# Reading a nanobody interface with a GAF domain, one substitution at a time

The target, a GAF domain-containing protein from Rhizocola hellebori: MSARQLVEADGATFVALDGEKCFYADEDSISPLWKGERFPVEHCIGGWAMTHQQTAVVPDIRLDDRITQSFYARTFVRSLVMVPIDVPAPVSAVGVYWSRVRRATDEEVTRLIRLAEAAGQALHRIAPPREGS

The starting binder, a 118-residue nanobody: QVQLVESGGGLVQAGGSLRLSCAASRSSISPYAIGWYRQAPGKQRELVADIYTSGNTNYADSVKGRFTIARDNAKNTAYLQMNSLKPEDTAVYYCNALRVRGGYESLWGQGTQVTVSS

In silico complex, binder last:
């Protein structure tokens, strides 16, 4: 089941860290978002989620200081959740987006975290964890 | 912080049934979503079933119609009823408690072995 279907969202993206940028590697969306684009990590909500190792719940993009407004100006997006994928270090994130102002429920966020855990396990198998000290 | 102990595993013949329990202590499970995972030797751990604080449930396709997850907040316990067991269900089964509001927590039990013989 896709992230979009899991929480009845209007769009979903997979965002990967690529050097100092967020790469929007894939999307499943009612209209185009940012697939194939790269943004400075400090200017995108995926970058915020990865660097803070925290899920971002954004009920209204117009009221959240983490949102770079120009990136959203020509999209349907009004609310979102961005979940970092990964342990021990988040190098990717999954985002889901709605066309209306709304707060994701605890159950929706939990479902997305479970999805991100499964995705992280798959990524871990393909790209083994870096050896720490 | 909640502490989880799984029980109810064992050896059973194919077609049989088992009921796993996930008993919680030190605090209530009521603010947690409870998940059952399993891991067979040489395989990745997989989510089998979830039950949310609302009582809503979710199942992996491989167990739909055969397994039932339940919670009893009054007894501070969650359950996995496993029917029509297959050798492919052989694994160590783990209980997970996840809370996203009031402080993120993801906590695991020690696991219980389920072995299904043909």
């Amino acid at each position: 089941m896709s992230a979009r279907q899991l929480v009845e969202a209007d769009g979903a993206t997979f965002v990967a860290l690529d050097g100092e940028k967020c790469f929007y590697a894939d999307e499943d969306s009612i209209s185009p978002l940012w697939k194939g684009e790269r943004f400075p990590v400090e200017h995108c909500i995926g970058g915020w989620a990865m660097t803070h190792q925290q899920t971002a719940v954004v009920p209204d993009i117009r009221l959240d200081d983490r949102i770079t407004q120009s990136f959203y100006a020509r999209t349907f997006v009004r609310s979102l959740v961005m979940v970092p994928i990964d342990v021990p270090a988040p190098v990717s994130a999954v985002g889901v987006y709605w066309s209306r102002v709304r707060r994701a429920t605890d159950e929706e966020v939990t479902r997305l975290i479970r999805l991100a855990e499964a995705a992280g396990q798959a990524l871990h198998r393909i790209a083994p964890p870096r050896e720490g000290s | 912080q909640v502490q989880l102990v799984e029980s109810g595993g064992g050896l059973v013949q194919a077609g049989g049934s088992l009921r796993l329990s996930c008993a919680a202590s030190r605090s209530s499970i009521s603010p947690y979503a409870i998940g059952w995972y399993r891991q067979a030797p040489g395989k990745q751990r997989e989510l089998v079933a979830d039950i949310y604080t609302s009582g809503n449930t979710n199942y992996a396709d491989s167990v739909k119609g055969r397994f039932t997850i339940a919670r009893d907040n009054a007894k501070n316990t969650a359950y996995l009823q496993m029917n029509s067991l297959k050798p492919e269900d052989t694994a160590v089964y783990y209980c997970n408690a996840l809370r996203v509001r009031g402080g993120y927590e993801s906590l695991w039990g020690q696991g219980t072995q389920v072995t299904v013989s043909s």

Numbering is sequential along each chain, with no antibody scheme. Nothing here is measured in a laboratory: structures and outcomes alike are computed.

The site is a largely helical, highly charged surface. Target R114 is its hub, forming a salt bridge with binder D50, hydrogen-bonding to binder Y37 and N96, and lying against binder L98. The binder's CDR2 covers target E107, T110 and R111, while CDR3 reaches target D106 and I113.

## V100L and Y104A

Scored against the starting design, the V100L/Y104A candidate is predicted to bind worse. Binder V100 originally rests on target D106, and binder Y104 on target I113. The candidate has no reliable pose, so we cannot tell whether the longer leucine, the missing ring or both are responsible.

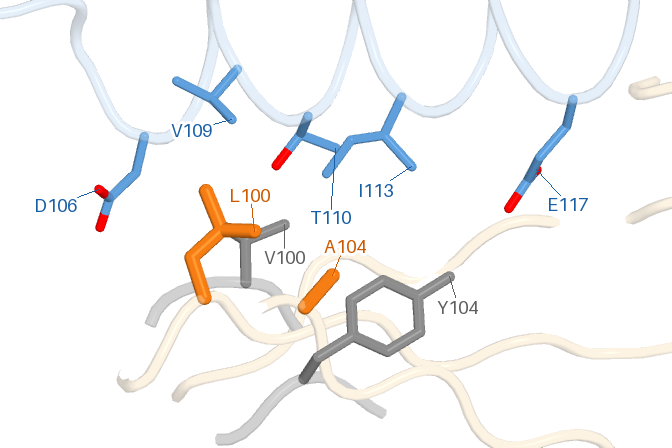
V100L and Y104A near target D106, V109 and I113, with old side chains gray, new ones orange and target residues blue. The close-ups each come from a single predicted structure, whose polar contacts are dashed; a bond that most other predictions lack is treated as absent in the text.

## A33H and Y52W

Against the target, the A33H/Y52W candidate is predicted to perform far worse than the best design so far. Binder A33 only grazes target T110 and R114, while binder Y52 lies across target E107, T110 and R111. Both substitutions add bulk, so crowding is plausible, but no dependable pose emerges to confirm it.

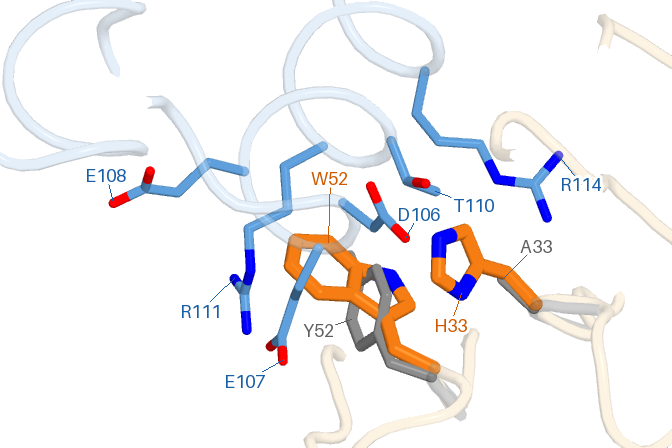
A33H and Y52W laid onto the earlier pose, near target E107, T110, R111 and R114.

## Y52N

Predicted affinity following Y52N turns out far lower. The binder gives up the ring covering target E107, T110 and R111, and its placement becomes uncertain. Those polar residues also have nonpolar carbons, which a short amide probably covers poorly.

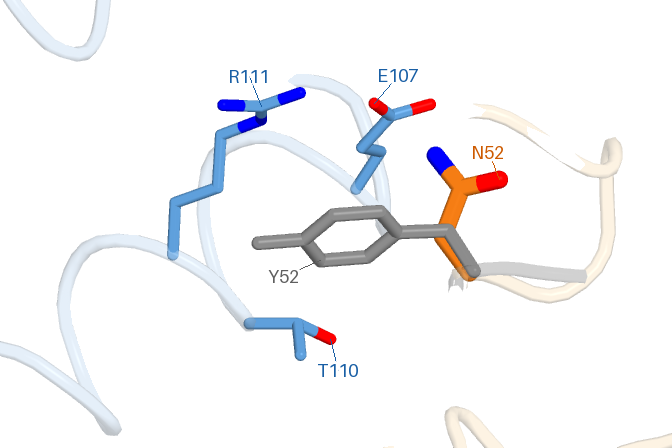
Y52N laid onto the earlier pose, beside target E107, T110 and R111.

## R101N

Following R101N, the target is expected to be bound about as well as by the best design so far. Binder R101 leans on target D106 and forms a salt bridge with it; asparagine hardly reaches it, though binder L98 picks up target I113. The salt bridge appears dispensable, as solvent-exposed ones often are. The starting design stays.

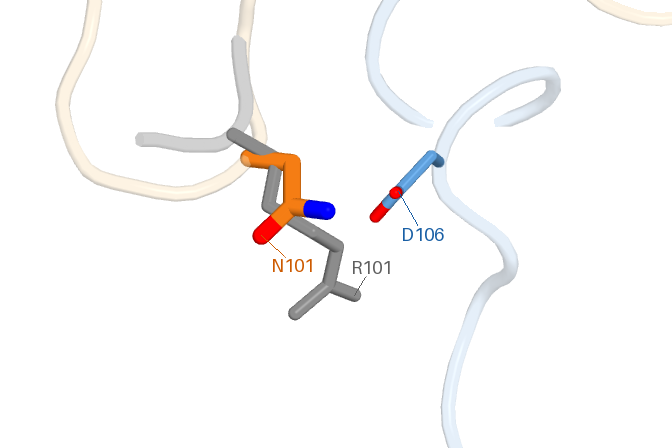
R101N beside target D106.

## D50A and N56D

The bottom line on D50A with N56D is much poorer predicted binding. Alanine removes the binder's salt bridge to target R114, and aspartate puts a negative charge where binder N56 hydrogen-bonds to acidic target E107. Either could hurt, and the candidate yields no trustworthy pose.

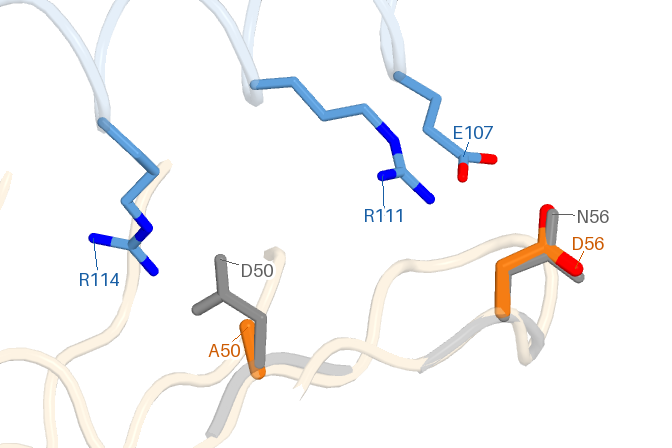
D50A and N56D laid onto the earlier pose, near target E107, R111 and R114.

## Y52V

Scored against the best design so far, Y52V is predicted to bind about equally and is not kept. Valine retains the packing on target E107 but loses T110 and R111. Binder N56 stops packing against target E107, while binder L98 gains target I113. Since valine is tolerated and asparagine is not, nonpolar character may matter more here than size.

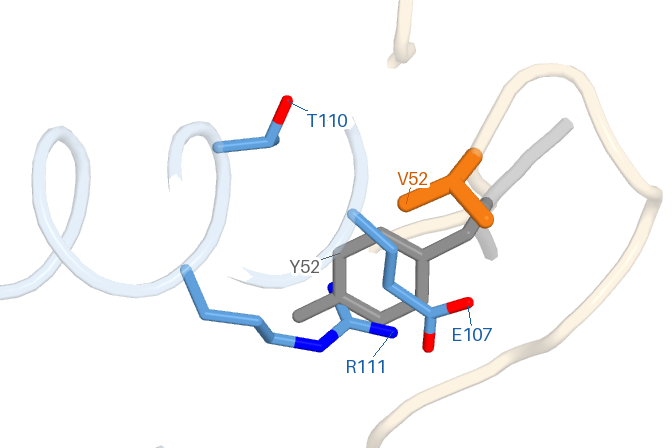
Y52V beside target E107, T110 and R111.

## R101M

Against the target, the R101M candidate is predicted to perform far worse than the best design so far. Methionine cannot form the salt bridge to target D106, and no convincing pose remains. Yet asparagine gives up that bridge without penalty, so the contacts do not explain this drop.

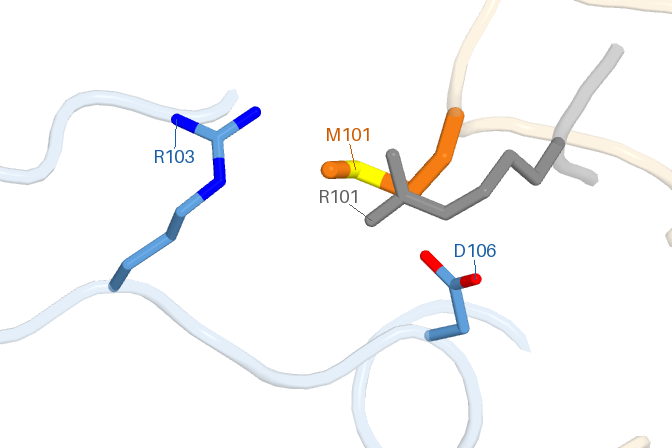
R101M near target R103 and D106.

## R101T

Predicted affinity following R101T turns out essentially unchanged. Threonine replaces the salt bridge and packing on target D106 with a hydrogen bond. A small polar residue seems sufficient but offers no advantage, so the binder keeps R101.

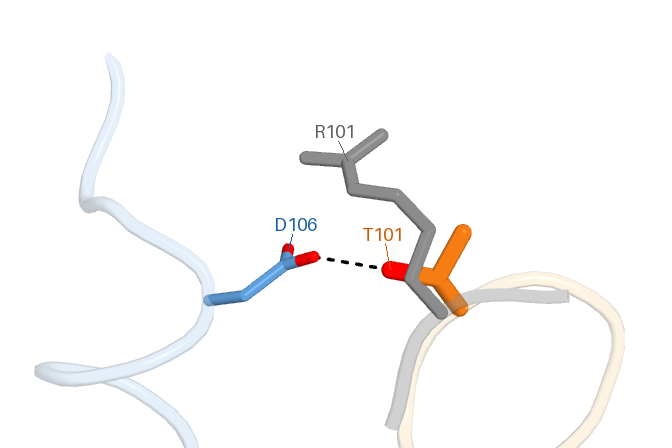
R101T beside target D106.

## V100Q

Following V100Q, the target is expected to be bound worse than by the best design so far. Binder V100 packs against target D106, whereas the glutamine candidate has no settled pose. Both replacements tried here are longer than valine, hinting that a compact side chain fits best, although leucine is never tested alone.

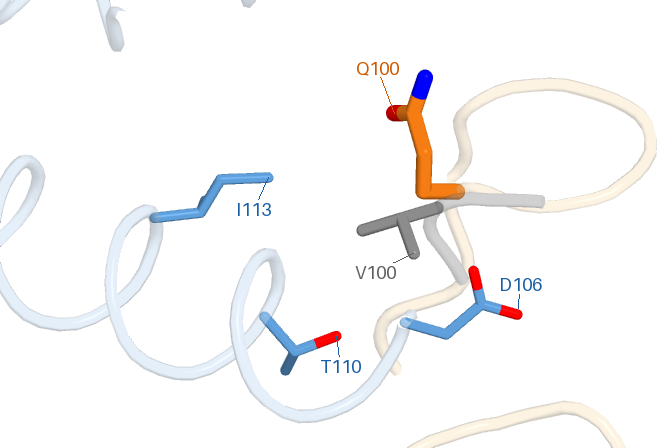
V100Q laid onto the earlier pose, near target D106, T110 and I113.

## R101P

The bottom line on R101P is predicted binding that is about unaffected, and the substitution is not kept. Proline makes no lasting contact with the target. Binder L98 again gains target I113, and binder N56 loses its packing on target E107. The interface apparently manages without this position touching target D106 at all.

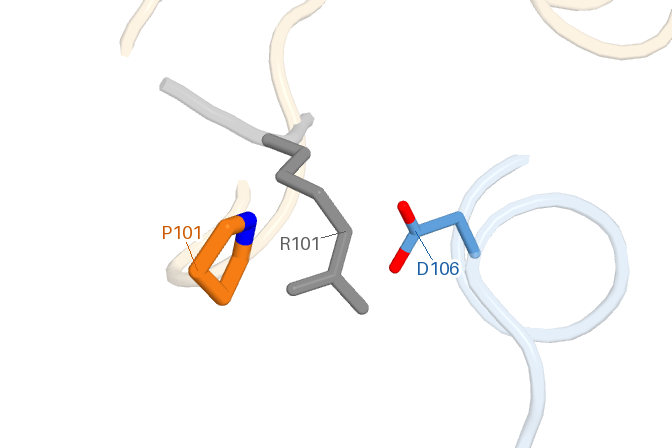
R101P near target D106.

## N56Y

Scored against the best design so far, N56Y is predicted to bind far worse. Binder N56 both hydrogen-bonds to target E107 and nestles against it. With tyrosine the pose is uncertain; presumably the large ring cannot reproduce the amide's close fit.

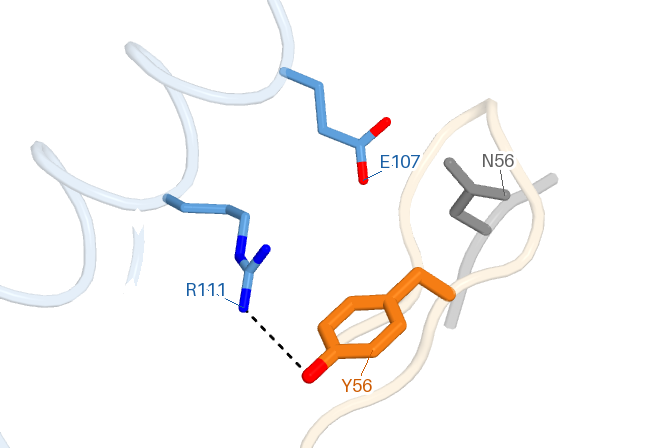
N56Y laid beside target E107 and R111.

## Y104E

Against the target, the Y104E candidate is predicted to perform better, and it becomes the best design so far. Binder Y104 simply packs on target I113. Glutamate keeps that contact and adds hydrogen bonds to the backbone and side chain of target T55, in a neighboring loop. Binder L98 also gains target I113. The likely benefit is a new polar anchor, with the glutamate's carbon stem still serving for packing.

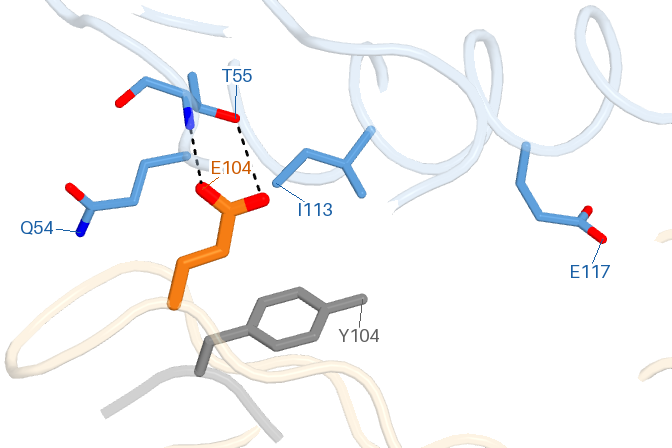
Y104E near target Q54, T55, I113 and E117.

## L98V and E104Y

Predicted affinity following L98V with E104Y turns out far lower. Restoring tyrosine removes the carboxylate that holds target T55, while valine shortens the binder side chain spanning target T110, I113 and R114. The candidate is simply the starting design plus L98V, yet it lacks a credible pose, which suggests that leucine's reach matters too.

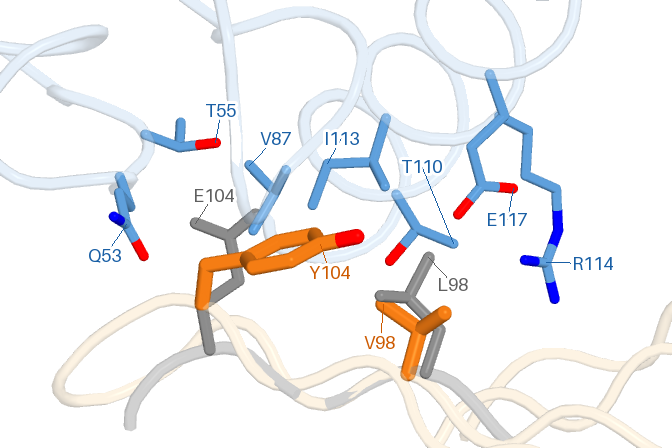
L98V and E104Y near target T55, T110, I113 and R114.

## E104L

Following E104L, the target is expected to be bound far worse than by the best design so far. Leucine could in principle pack on target I113, but its side chain cannot hydrogen-bond to target T55, and the pose becomes unreliable. Hydrophobicity alone seems insufficient here.

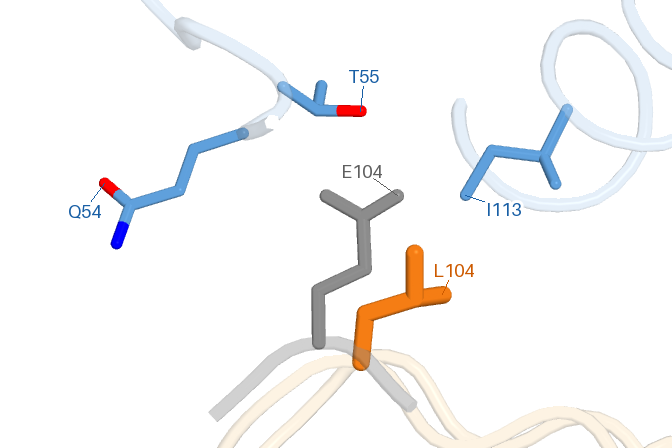
E104L near target Q54, T55 and I113.

## N96F

The bottom line on N96F is much poorer predicted binding. Binder N96 hydrogen-bonds to target R114, and the phenylalanine candidate finds no dependable placement. The ring cannot accept that bond and probably crowds an arginine already surrounded by binder side chains.

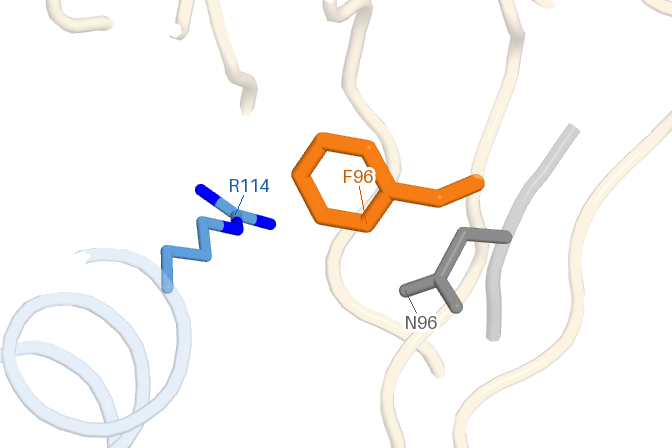
N96F beside target R114.

## Y52F and S54N

Scored against the best design so far, the Y52F/S54N candidate is predicted to bind better, and both substitutions are carried forward. Binder F52 covers target E107, T110 and R111 just as tyrosine does. Binder N54 only brushes target E107, like the serine in the preceding design. The tyrosine hydroxyl appears unnecessary, but the contacts do not explain the gain, and neither substitution can be credited alone.

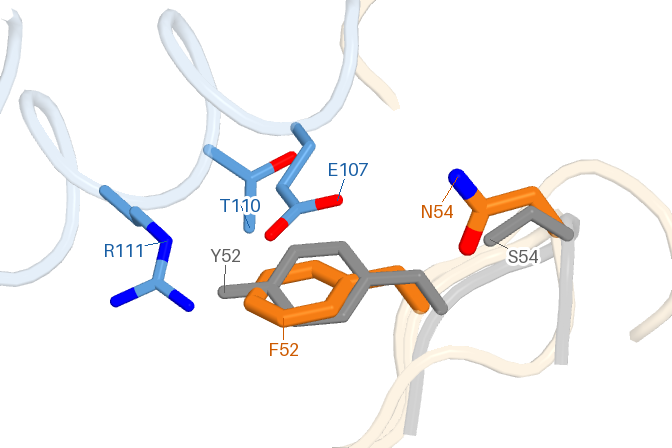
Y52F and S54N beside target E107, T110 and R111.

## N58A

Against the target, the N58A candidate is predicted to perform better, and it becomes the best design so far. Asparagine and alanine both make only marginal contact with target R111, and binder E104 loses its packing on target I113. Removing an unpaired polar group from the rim might help, but the contacts offer no clear reason.

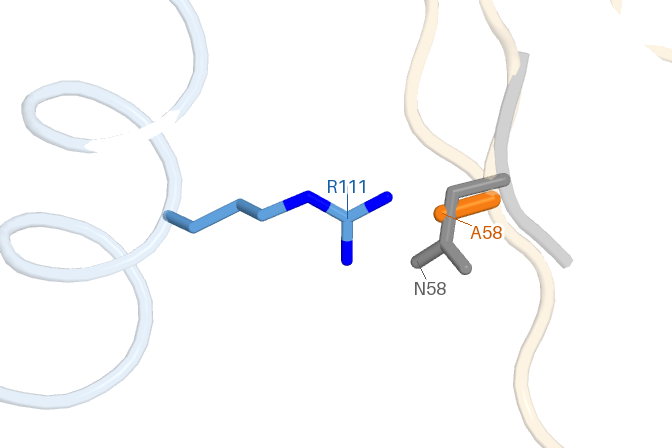
N58A near target R111.

## D50N

Predicted affinity following D50N turns out far lower. The binder's salt bridge to target R114 becomes a neutral hydrogen bond. Binder R45 also loses its backbone hydrogen bond to target Q121. Renewed packing of binder N56 on target E107 and binder E104 on target I113 does not compensate, nor does binder R101 moving away from like-charged target R103. Since asparagine nearly matches aspartate in shape, the charge is probably what counts.

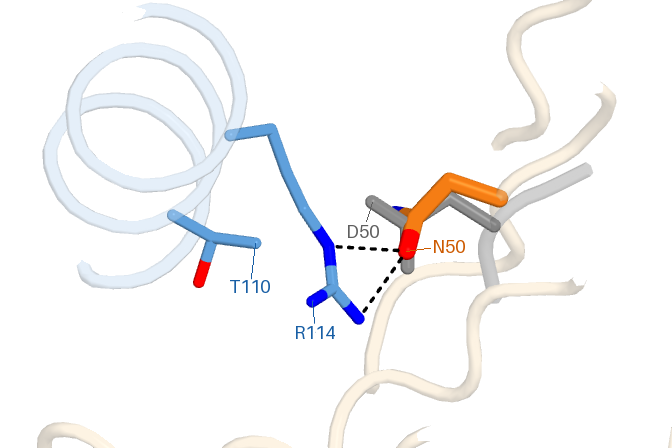
D50N beside target T110 and R114.

## The final design

The best design overall carries Y52F, S54N, N58A and Y104E. It is predicted to bind far better than the start, with a confidently modelled interface.

Its sequence: QVQLVESGGGLVQAGGSLRLSCAASRSSISPYAIGWYRQAPGKQRELVADIFTNGNTAYADSVKGRFTIARDNAKNTAYLQMNSLKPEDTAVYYCNALRVRGGEESLWGQGTQVTVSS

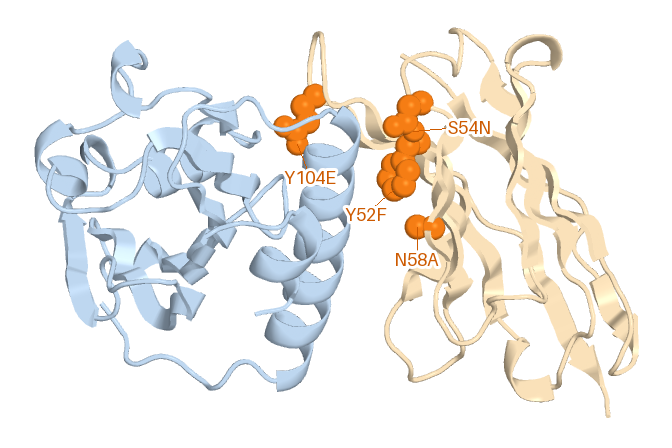
The final complex, with the target pale blue, the binder pale orange and the side chains that differ from the start as orange spheres.

## What this target wants from a binder

The predictions favor surrounding target R114 with a negative charge at binder position 50, a small hydrogen-bond acceptor at 96 and a leucine at 98 that also covers target T110 and I113. At binder 104 they favor glutamate, anchored to target T55.

Over target E107, T110 and R111, they favor a nonpolar face at binder 52, with phenylalanine in the best design. Beside it, binder N54 and N56 hydrogen-bond to target E107 in the final model, and alanine is preferred to asparagine at binder 58. Compact binder V100 suits target D106 and V109. Binder 101 is more forgiving, accepting asparagine, threonine or proline, though not methionine.

The framework also contributes in the model: binder Y37 and L47 pack on target R114, and binder Q44 and R45 engage target E117, Q121 and R125, although none is varied here. The predictions argue against neutralizing binder D50, putting aromatic rings at binder 56 or 96, placing asparagine at 52 or glutamine at 100, and trading the carboxylate at 104 for a purely hydrophobic side chain.